Client: The target is a DUF2019 domain-containing protein from Bacillota: MNKDMIELIEEFIENAIIHGKATYDGDYKRGNKAGDKLFEICQMMKENIGLAQNMLDILLCNDEPNVKIWACSIALDMGYKVIEVEKMLRKLSEMPEIGILGFDAKMILETMDKL

The starting nanobody, numbered sequentially along its chain, is: DVQLVESGGGLVQAGGSLRVSCAASGRTSSIIWMGWFRQAPGKEREFVAAIIVSSDSTYYADSVKGRFTISRDSAKNTVYLQMNSLKPEDTAVYYCAAPDERPIALGGFDQDYNYWGQGTQVTVSS

Computed backbone of the complex, before any changes:
């Protein structure tokens, strides 16, 4: 695994965890800052499909709900592992213990065919 | 483009009720969900409630859950926020907002919303 890819995966995970916690806390500034970083990583992934797919193969297996949600959303936008990702989102949307993150998963599922 | 206009704000006594409305016009068929936010004096804008257009699924911030109800009238392209058991801390300008397209994640932060109304003032006296 490329050193640059490892660093991007670590940064993605770190910021997705921060973003998820900020969502629960209603911490607008912290959430937006983490979201901006995640958006930057998403743009890099869109510019390099091979890198993106290698990252997603790891990120989709992460145990943190918000890491999965961000990874699933990106995978859908790229048309990567769509059937598998759809099942992951459905499972997350049905977990009451993750609160607003379950609603995010439901939102993605209900809008996934907008393209 | 989409235009959003809030109405129905006013002065109300603590324990009272008020309904605010958000009327959408323009390319309303592109609206996939709508959210309500509020901003109290000296505070950051915060999420209140959201509704997904296709399913009428709703979500509420913990601070308003059980007291506020979001709903919509698709024939009028209007979303409502019914606010019951109002408290002085609910005093704020209330904004409705809508995204331009499906966001990557989150319905709870204002960076995901592209269209905003001008706001309507709600003042709850003690």
């Amino acid at each position: 695994m490329n050193k640059d890819m490892i660093e991007l995966i670590e940064e993605f995970i770190e910021n997705a965890i921060i973003h998820g916690k900020a969502t629960y806390d209603g911490d607008y500034k912290r959430g937006n800052k983490a979201g901006d970083k995640l958006f930057e990583i998403c743009q890099m992934m869109k510019e390099n499909i091979g890198l993106a797919q290698n990252m997603l193969d790891i990120l989709l297996c992460n145990d943190e709900p918000n890491v999965k949600i961000w990874a699933c959303s990106i995978a859908l936008d790229m048309g990567y592992k769509v059937i598998e990702v759809e099942k992951m989102l459905r499972k997350l949307s049905e977990m009451p213990e993750i609160g607003i993150l379950g609603f995010d998963a439901k939102m993605i599922l209900e809008t996934m065919d907008k393209l | 483009d989409v235009q959003l206009v809030e109405s129905g704000g006013g002065l109300v006594q603590a324990g009272g009720s008020l309904r605010v409305s958000c009327a959408a016009s323009g390319r309303t068929s592109s609206i996939i969900w709508m959210g309500w936010f509020r901003q109290a004096p000296g505070k950051e804008r915060e999420f209140v409630a959201a509704i997904i257009v296709s399913s009428d699924s709703t979500y509420y911030a913990d601070s308003v859950k059980g007291r506020f109800t979001i709903s919509r009238d698709s024939a009028k392209n209007t979303v409502y926020l019914q606010m019951n058991s109002l408290k002085p801390e609910d005093t704020a300008v209330y904004y409705c907002a809508a995204p331009d397209e499906r966001p990557i994640a989150l319905g709870g932060f204002d960076q995901d919303y592209n269209y905003w109304g001008q706001g309507t003032q709600v003042t709850v006296s003690s």

Consultant: All structures and outcomes here are computed, and none reflects a measured affinity.

Client: What does Gln111Met do in the binder's CDR3 loop?

Consultant: Gln111 rests against target Asn32. The variant ranks worse, with no reliable binding pose. Methionine lacks glutamine's amide, which may suit that polar neighbor better.

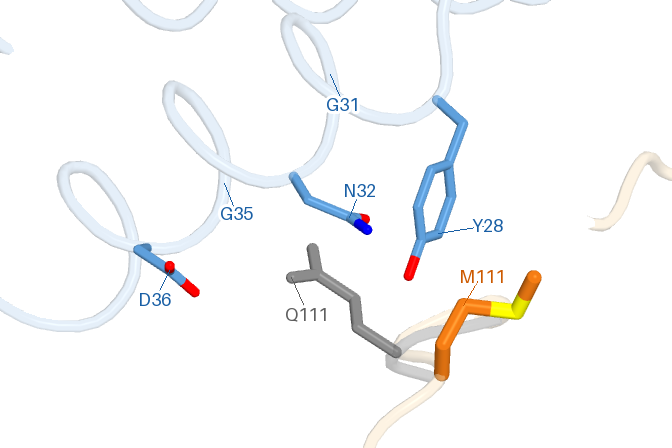
Gln111Met overlaid on the parent's pose near target Asn32 and Asp36, with the old side chain gray, the new one orange and target residues blue. Each close-up shows one of several predicted models, with close polar atoms joined by dashes; the text counts only contacts that most of the models share.

Client: And Arg102His/Phe109Met, both in CDR3?

Consultant: Arg102 hydrogen-bonds to target Ser73, forms a salt bridge with Asp77 and touches Thr111. Phe109 covers target Ala22, Thr23, Tyr28 and Gly31. Predicted binding is essentially unchanged, so the parent sequence stays. His102 only grazes the target, while Met109 covers much the same patch, trading Ala22 for His19. The salt bridge therefore seems dispensable, though new contacts elsewhere may compensate.

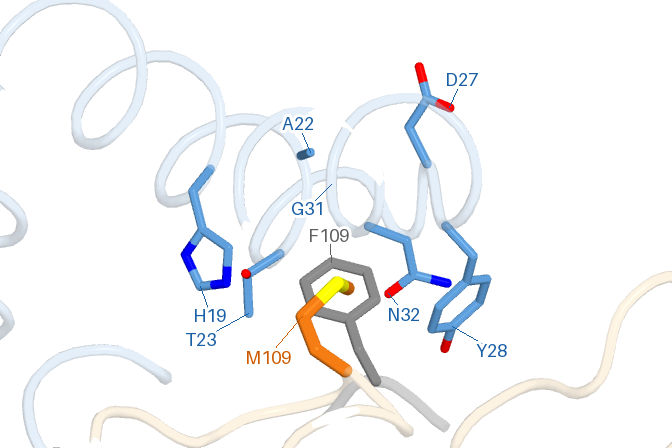
Phe109Met beside target His19, Thr23, Tyr28 and Gly31.

Client: What about Pro103Met/Asp112Glu in the same loop?

Consultant: Pro103 brushes target Ser73 and Met107, and Asp112 makes no consistent contact. The calculation disfavors the pair and finds no dependable pose. Losing proline's rigidity could unsettle the loop, but the two effects cannot be separated.

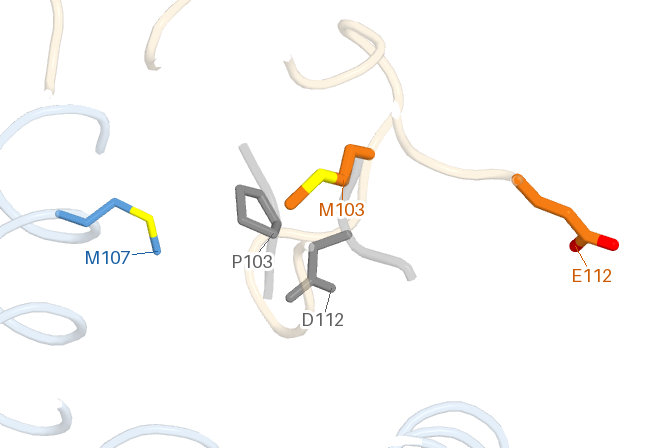
Pro103Met/Asp112Glu overlaid on the parent's pose near target Met107.

Client: How does Ile52Asn fare in CDR2?

Consultant: Ile52 lies against Phe103, Met107 and Glu110 on a target helix. The swap is predicted to weaken binding, and the pose becomes uncertain. A polar amide probably covers the hydrophobic phenylalanine and methionine poorly.

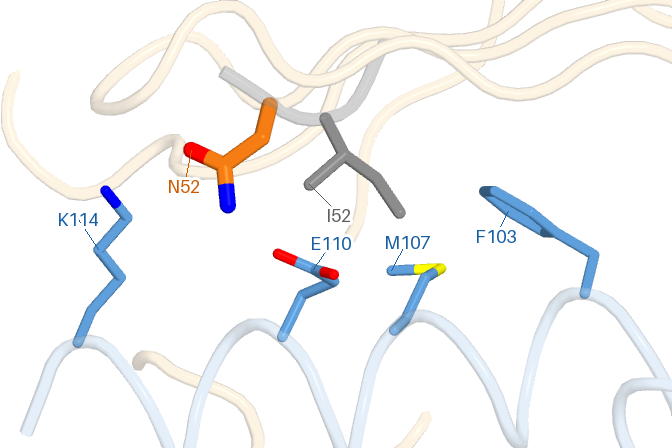
Ile52Asn beside target Phe103, Met107 and Glu110.

Client: Suppose we take Ile32Met/Phe109Asp?

Consultant: Ile32, in CDR1, touches target Thr111 and Lys114, while Phe109 covers the patch around target Tyr28. This variant comes out behind in the prediction, without a credible pose. Burying a carboxylate in place of a ring is plausibly costly, although Met32 may contribute.

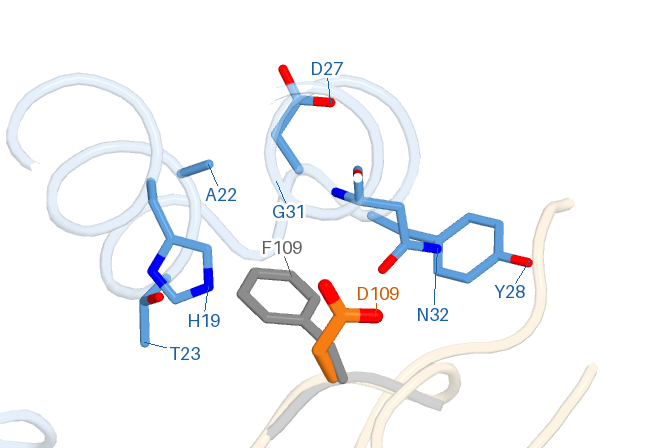
Phe109Asp overlaid on the parent's pose near target Ala22, Thr23 and Tyr28.

Client: What happens with Ala105Val in CDR3?

Consultant: Ala105 touches target Trp70. Predicted binding is improved, and this becomes the parent sequence. Val105 keeps Trp70 and also reaches target Ile69 and Asp104, so its extra methyl groups likely fill spare room. The gain comes despite a lost salt bridge between binder Glu44 and target Lys29.

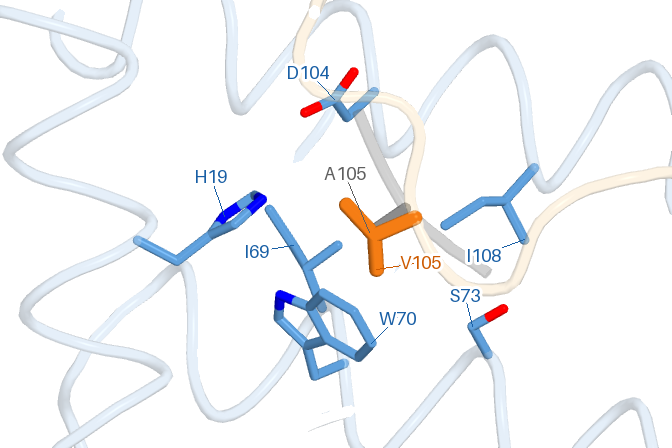
Ala105Val beside target Ile69, Trp70 and Asp104.

Client: And Val105Pro at that position?

Consultant: Val105 sits against target Ile69, Trp70 and Asp104. Proline ranks far worse and leaves no trustworthy pose. Although nonpolar, it restricts the backbone and removes an amide hydrogen, which may distort the loop.

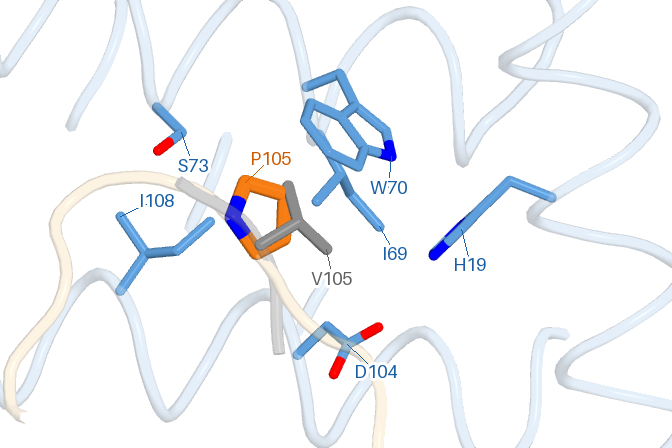
Val105Pro beside target Ile69, Trp70 and Asp104.

Client: How about Ser54Lys/Phe109Glu?

Consultant: Ser54, in CDR2, just grazes target Glu110. Phe109 now contacts target His19, Ala22, Thr23, Tyr28 and Gly31. The pair is strongly disfavored by the calculation, which cannot place the binder with confidence. An acid again looks ill suited to this patch, but both acidic swaps come with a second change.

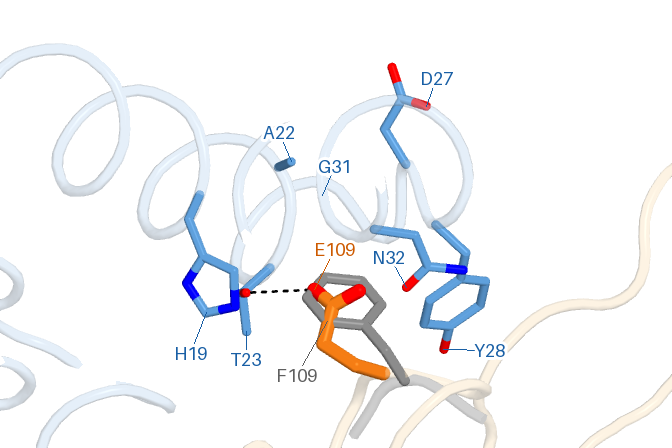
Phe109Glu beside target His19, Ala22, Thr23 and Tyr28.

Client: What does Leu106Phe/Gly107Ala do in CDR3?

Consultant: Leu106 touches target Met107, and Gly107 skims target His19, Thr23, Ile100 and Asp104. The variant is predicted to strengthen binding greatly and becomes the parent sequence. Phe106 settles against target His19, Ile69, Trp70 and Asp104, displacing Val105 from its contacts. Ala107 meets target Phe103 and Met107, and its backbone hydrogen-bonds to Asp104. Binder Phe47, Ala50 and Tyr59 also gain contacts. The loop seems to reseat more snugly, though neither swap can claim the gain alone.

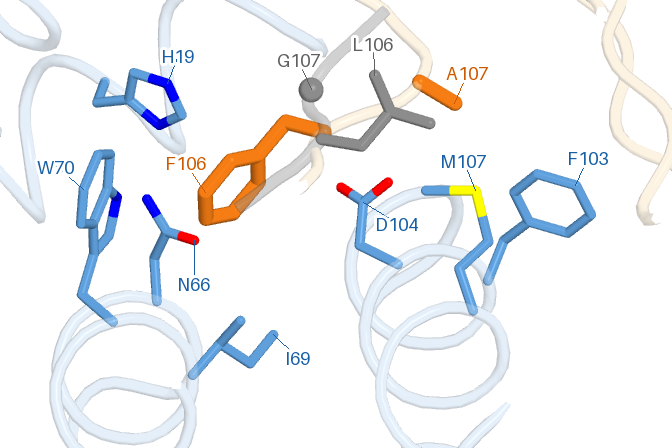
Leu106Phe/Gly107Ala among target His19, Ile69, Trp70, Phe103, Asp104 and Met107.

Client: And Tyr59Ser/Ile104Val?

Consultant: Tyr59, in CDR2, lies across target Gly99, Ile100 and Phe103, hydrogen-bonding to the Ile100 backbone. Ile104, in CDR3, touches target Phe39, Trp70 and Ser73. Predicted binding is reduced. Ser59 retains only Phe103 and Val104 only Trp70, so the smaller side chains probably leave gaps at both sites.

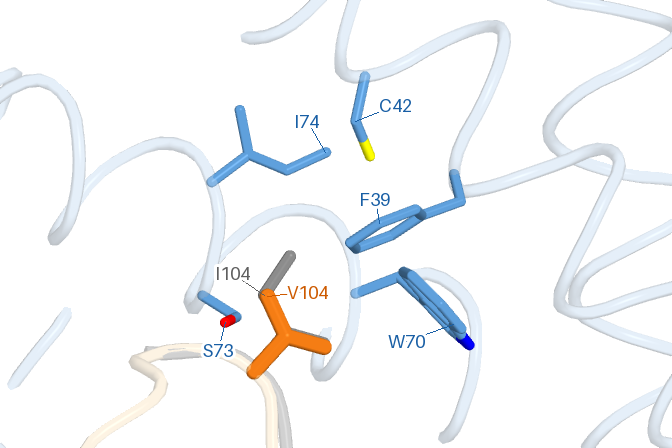
Ile104Val beside target Phe39, Trp70 and Ser73.

Client: Where does Ile32Val/Tyr59Lys land?

Consultant: Ile32 touches target Thr111, and Tyr59 covers target Gly99, Ile100 and Phe103. The pair comes out far behind in the prediction. Val32 keeps Thr111 and adds Lys114. Lys59 forms a salt bridge with target Asp104 but loses Gly99 and the backbone hydrogen bond, while binder Phe47 and Ala50 lose contacts too. The charge pair apparently cannot replace the ring's fit, though Val32 may share responsibility.

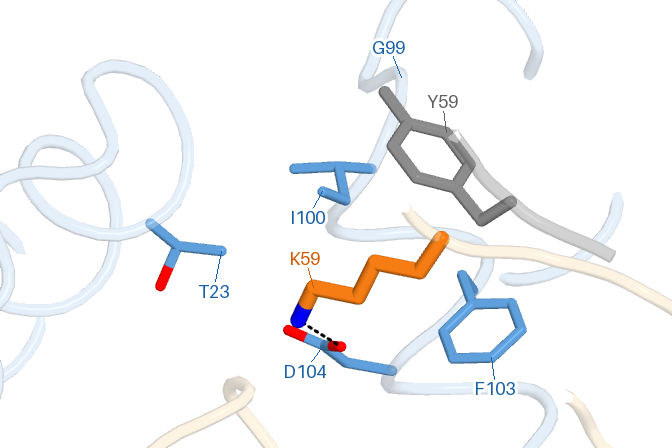
Tyr59Lys beside target Gly99, Ile100, Phe103 and Asp104.

Client: What about Ala50Met/Arg102Tyr?

Consultant: Ala50, in CDR2, meets target Phe103, while Arg102 now only brushes target Phe39 and Thr111. This ranks much worse, and no convincing pose emerges. Methionine could crowd a spot where alanine already reaches the target, or tyrosine could disturb CDR3.

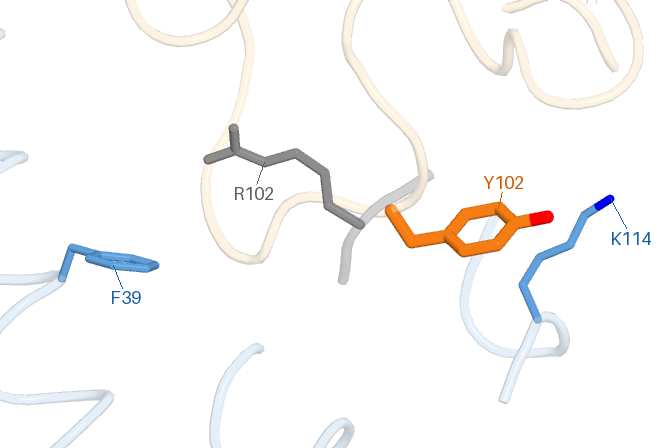
Arg102Tyr near target Phe39 and Lys114.

Client: How does Ile52Arg compare?

Consultant: Ile52 contacts target Phe103, Lys106, Met107 and Glu110. Predicted binding is sharply reduced, with no reliable pose. Arginine might in principle pair with Glu110, but it also brings bulk and positive charge near Lys106. Together with the asparagine result, this suggests the site prefers a hydrophobic side chain.

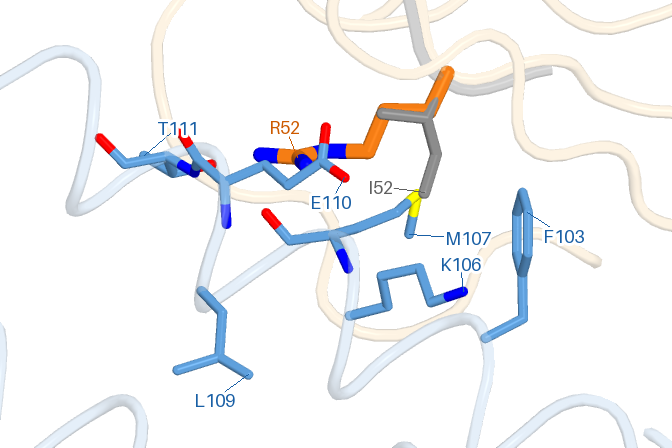
Ile52Arg overlaid on the parent's pose near target Phe103, Lys106, Met107 and Glu110.

Client: And Gln111Trp?

Consultant: Gln111 rests on target Asn32 and hydrogen-bonds to its backbone. The calculation heavily disfavors tryptophan. It spreads across target Asn32, Gly35, Phe39 and Trp70, but that hydrogen bond disappears, as does one from binder Asp110 to Asn32. As with methionine, the polar fit seems to matter more than added hydrophobic surface.

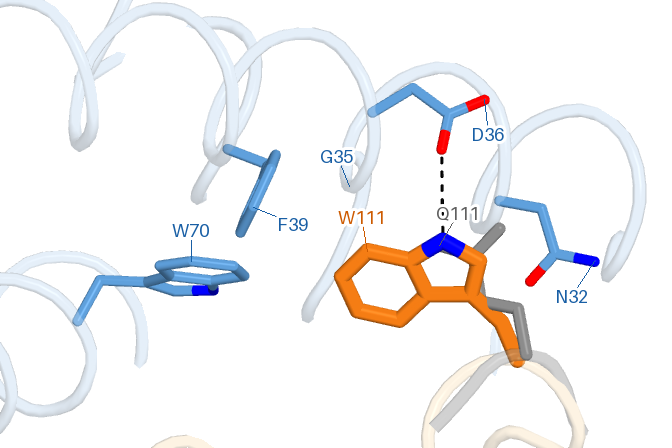
Gln111Trp beside target Asn32, Gly35, Phe39 and Trp70.

Client: What follows from Ile32Asp/Ala107Arg?

Consultant: Ile32 touches target Thr111. Ala107 sits against target Phe103 and Met107, with its backbone bonded to Asp104. The pair is predicted to weaken binding greatly. Asp32 gains a salt bridge with target Lys114, but Arg107 turns toward target His19 and Trp70, giving up alanine's contacts. Arginine is probably too large for that space, although its effect is not isolated.

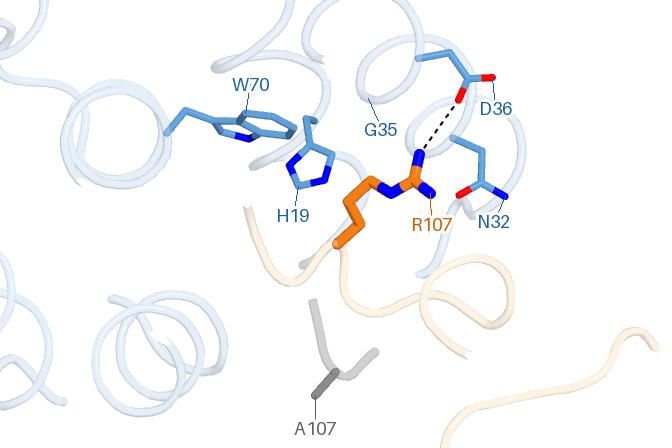
Ala107Arg near target His19 and Trp70, with the parent overlaid on the variant's pose.

Client: How about Phe106Leu/Gln111Ser?

Consultant: Phe106 contacts target His19, Ile69, Trp70 and Asp104, and Gln111 both touches target Asn32 and bonds to its backbone. The variant ranks worse. Leu106 keeps His19 and Asp104 but no longer reaches Ile69 or Trp70. Ser111 still hydrogen-bonds to Asn32, without lying against it. Lost packing at either position could account for the drop.

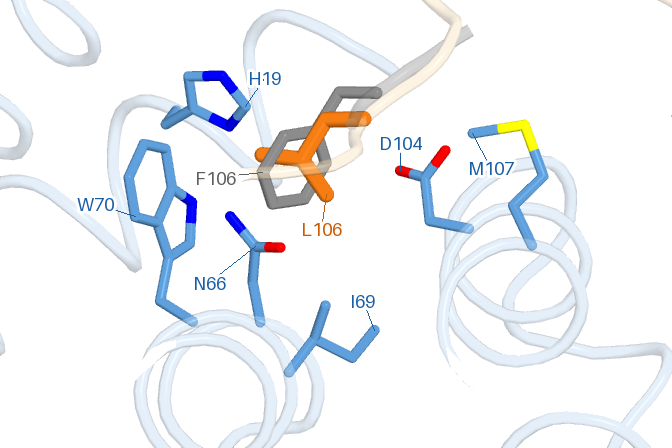
Phe106Leu beside target His19, Ile69, Trp70 and Asp104.

Client: What does Ala107His do?

Consultant: Ala107 nestles against target Phe103 and Met107, with the backbone hydrogen bond to Asp104. Histidine comes out behind in the prediction. It contacts target His19, Thr23 and Asp104 instead, the hydrogen bond goes, and binder Phe106 loses target His19. This single swap supports the inference that the position needs a small residue.

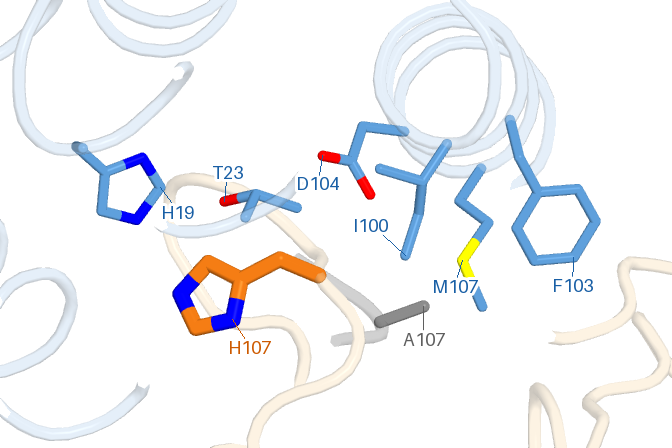
Ala107His among target His19, Thr23, Phe103, Asp104 and Met107.

Client: And Arg102Lys/Asp110Glu in CDR3?

Consultant: Arg102 grazes target Phe39 and Thr111, and Asp110 hydrogen-bonds to target Asn32. The pair is strongly favored by the calculation and becomes the parent sequence. Lys102 only brushes Thr111, and Glu110 has no consistent target contact. Both swaps preserve charge, and the contacts do not explain the gain.

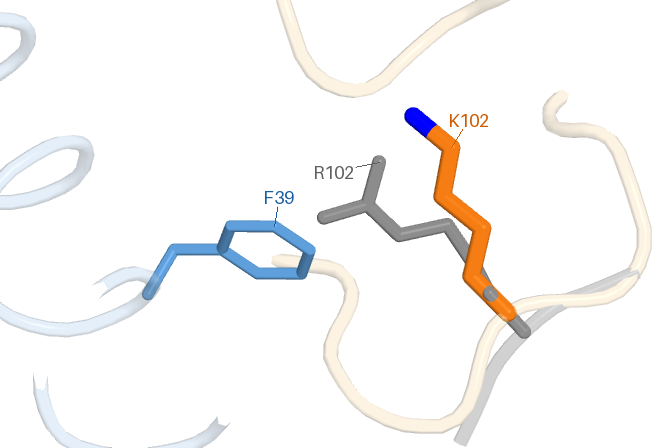
Arg102Lys near target Phe39.

Client: Which design ranks highest overall?

Consultant: That one, which carries Arg102Lys/Ala105Val/Leu106Phe/Gly107Ala/Asp110Glu, all in CDR3. It ranks far better than the start and has a confidently predicted interface: DVQLVESGGGLVQAGGSLRVSCAASGRTSSIIWMGWFRQAPGKEREFVAAIIVSSDSTYYADSVKGRFTISRDSAKNTVYLQMNSLKPEDTAVYYCAAPDEKPIVFAGFEQDYNYWGQGTQVTVSS

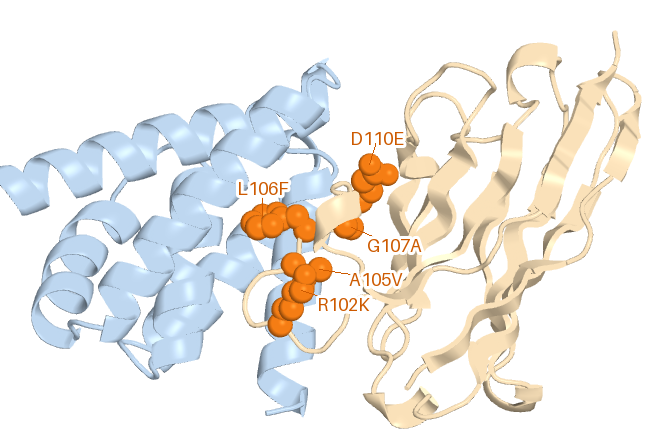
The final complex, with the target pale blue, the binder pale orange and side chains that differ from the start as orange spheres.

Client: So what does this target want from a binder?

Consultant: The predictions favor close, largely hydrophobic packing against its helices. In CDR3, that means an aromatic Phe106 against target Ile69 and Trp70, with Ile104 also on Trp70. Beside it, a small Ala107 fits target Phe103 and Met107 while its backbone bonds to Asp104. Position 109 suits a sizeable nonpolar residue over target Thr23 and Tyr28, with phenylalanine retained and methionine apparently tolerated.

In CDR2, they favor hydrophobic Ile52 on target Phe103 and Met107, and aromatic Tyr59 across target Gly99, Ile100 and Phe103. Binder Trp33, Phe47 and Ala50 complete that patch. Polar anchors come from binder Gln111, bonding to target Asn32 and Asp36, and binder Ser54, bonding to target Glu110. Binder Lys102 and Glu110 are favored together, for unclear reasons.

The predictions argue against polar or charged residues at binder position 52, proline at 105, bulk at 107 and large hydrophobic residues at 111. Evidence from paired swaps also cautions against acids at 109 and against shrinking 59, 104 or 106. Both variants that gain a salt bridge at a swapped position while losing packing elsewhere rank far worse, so the calculation appears to favor preserving the fit over adding charge pairs.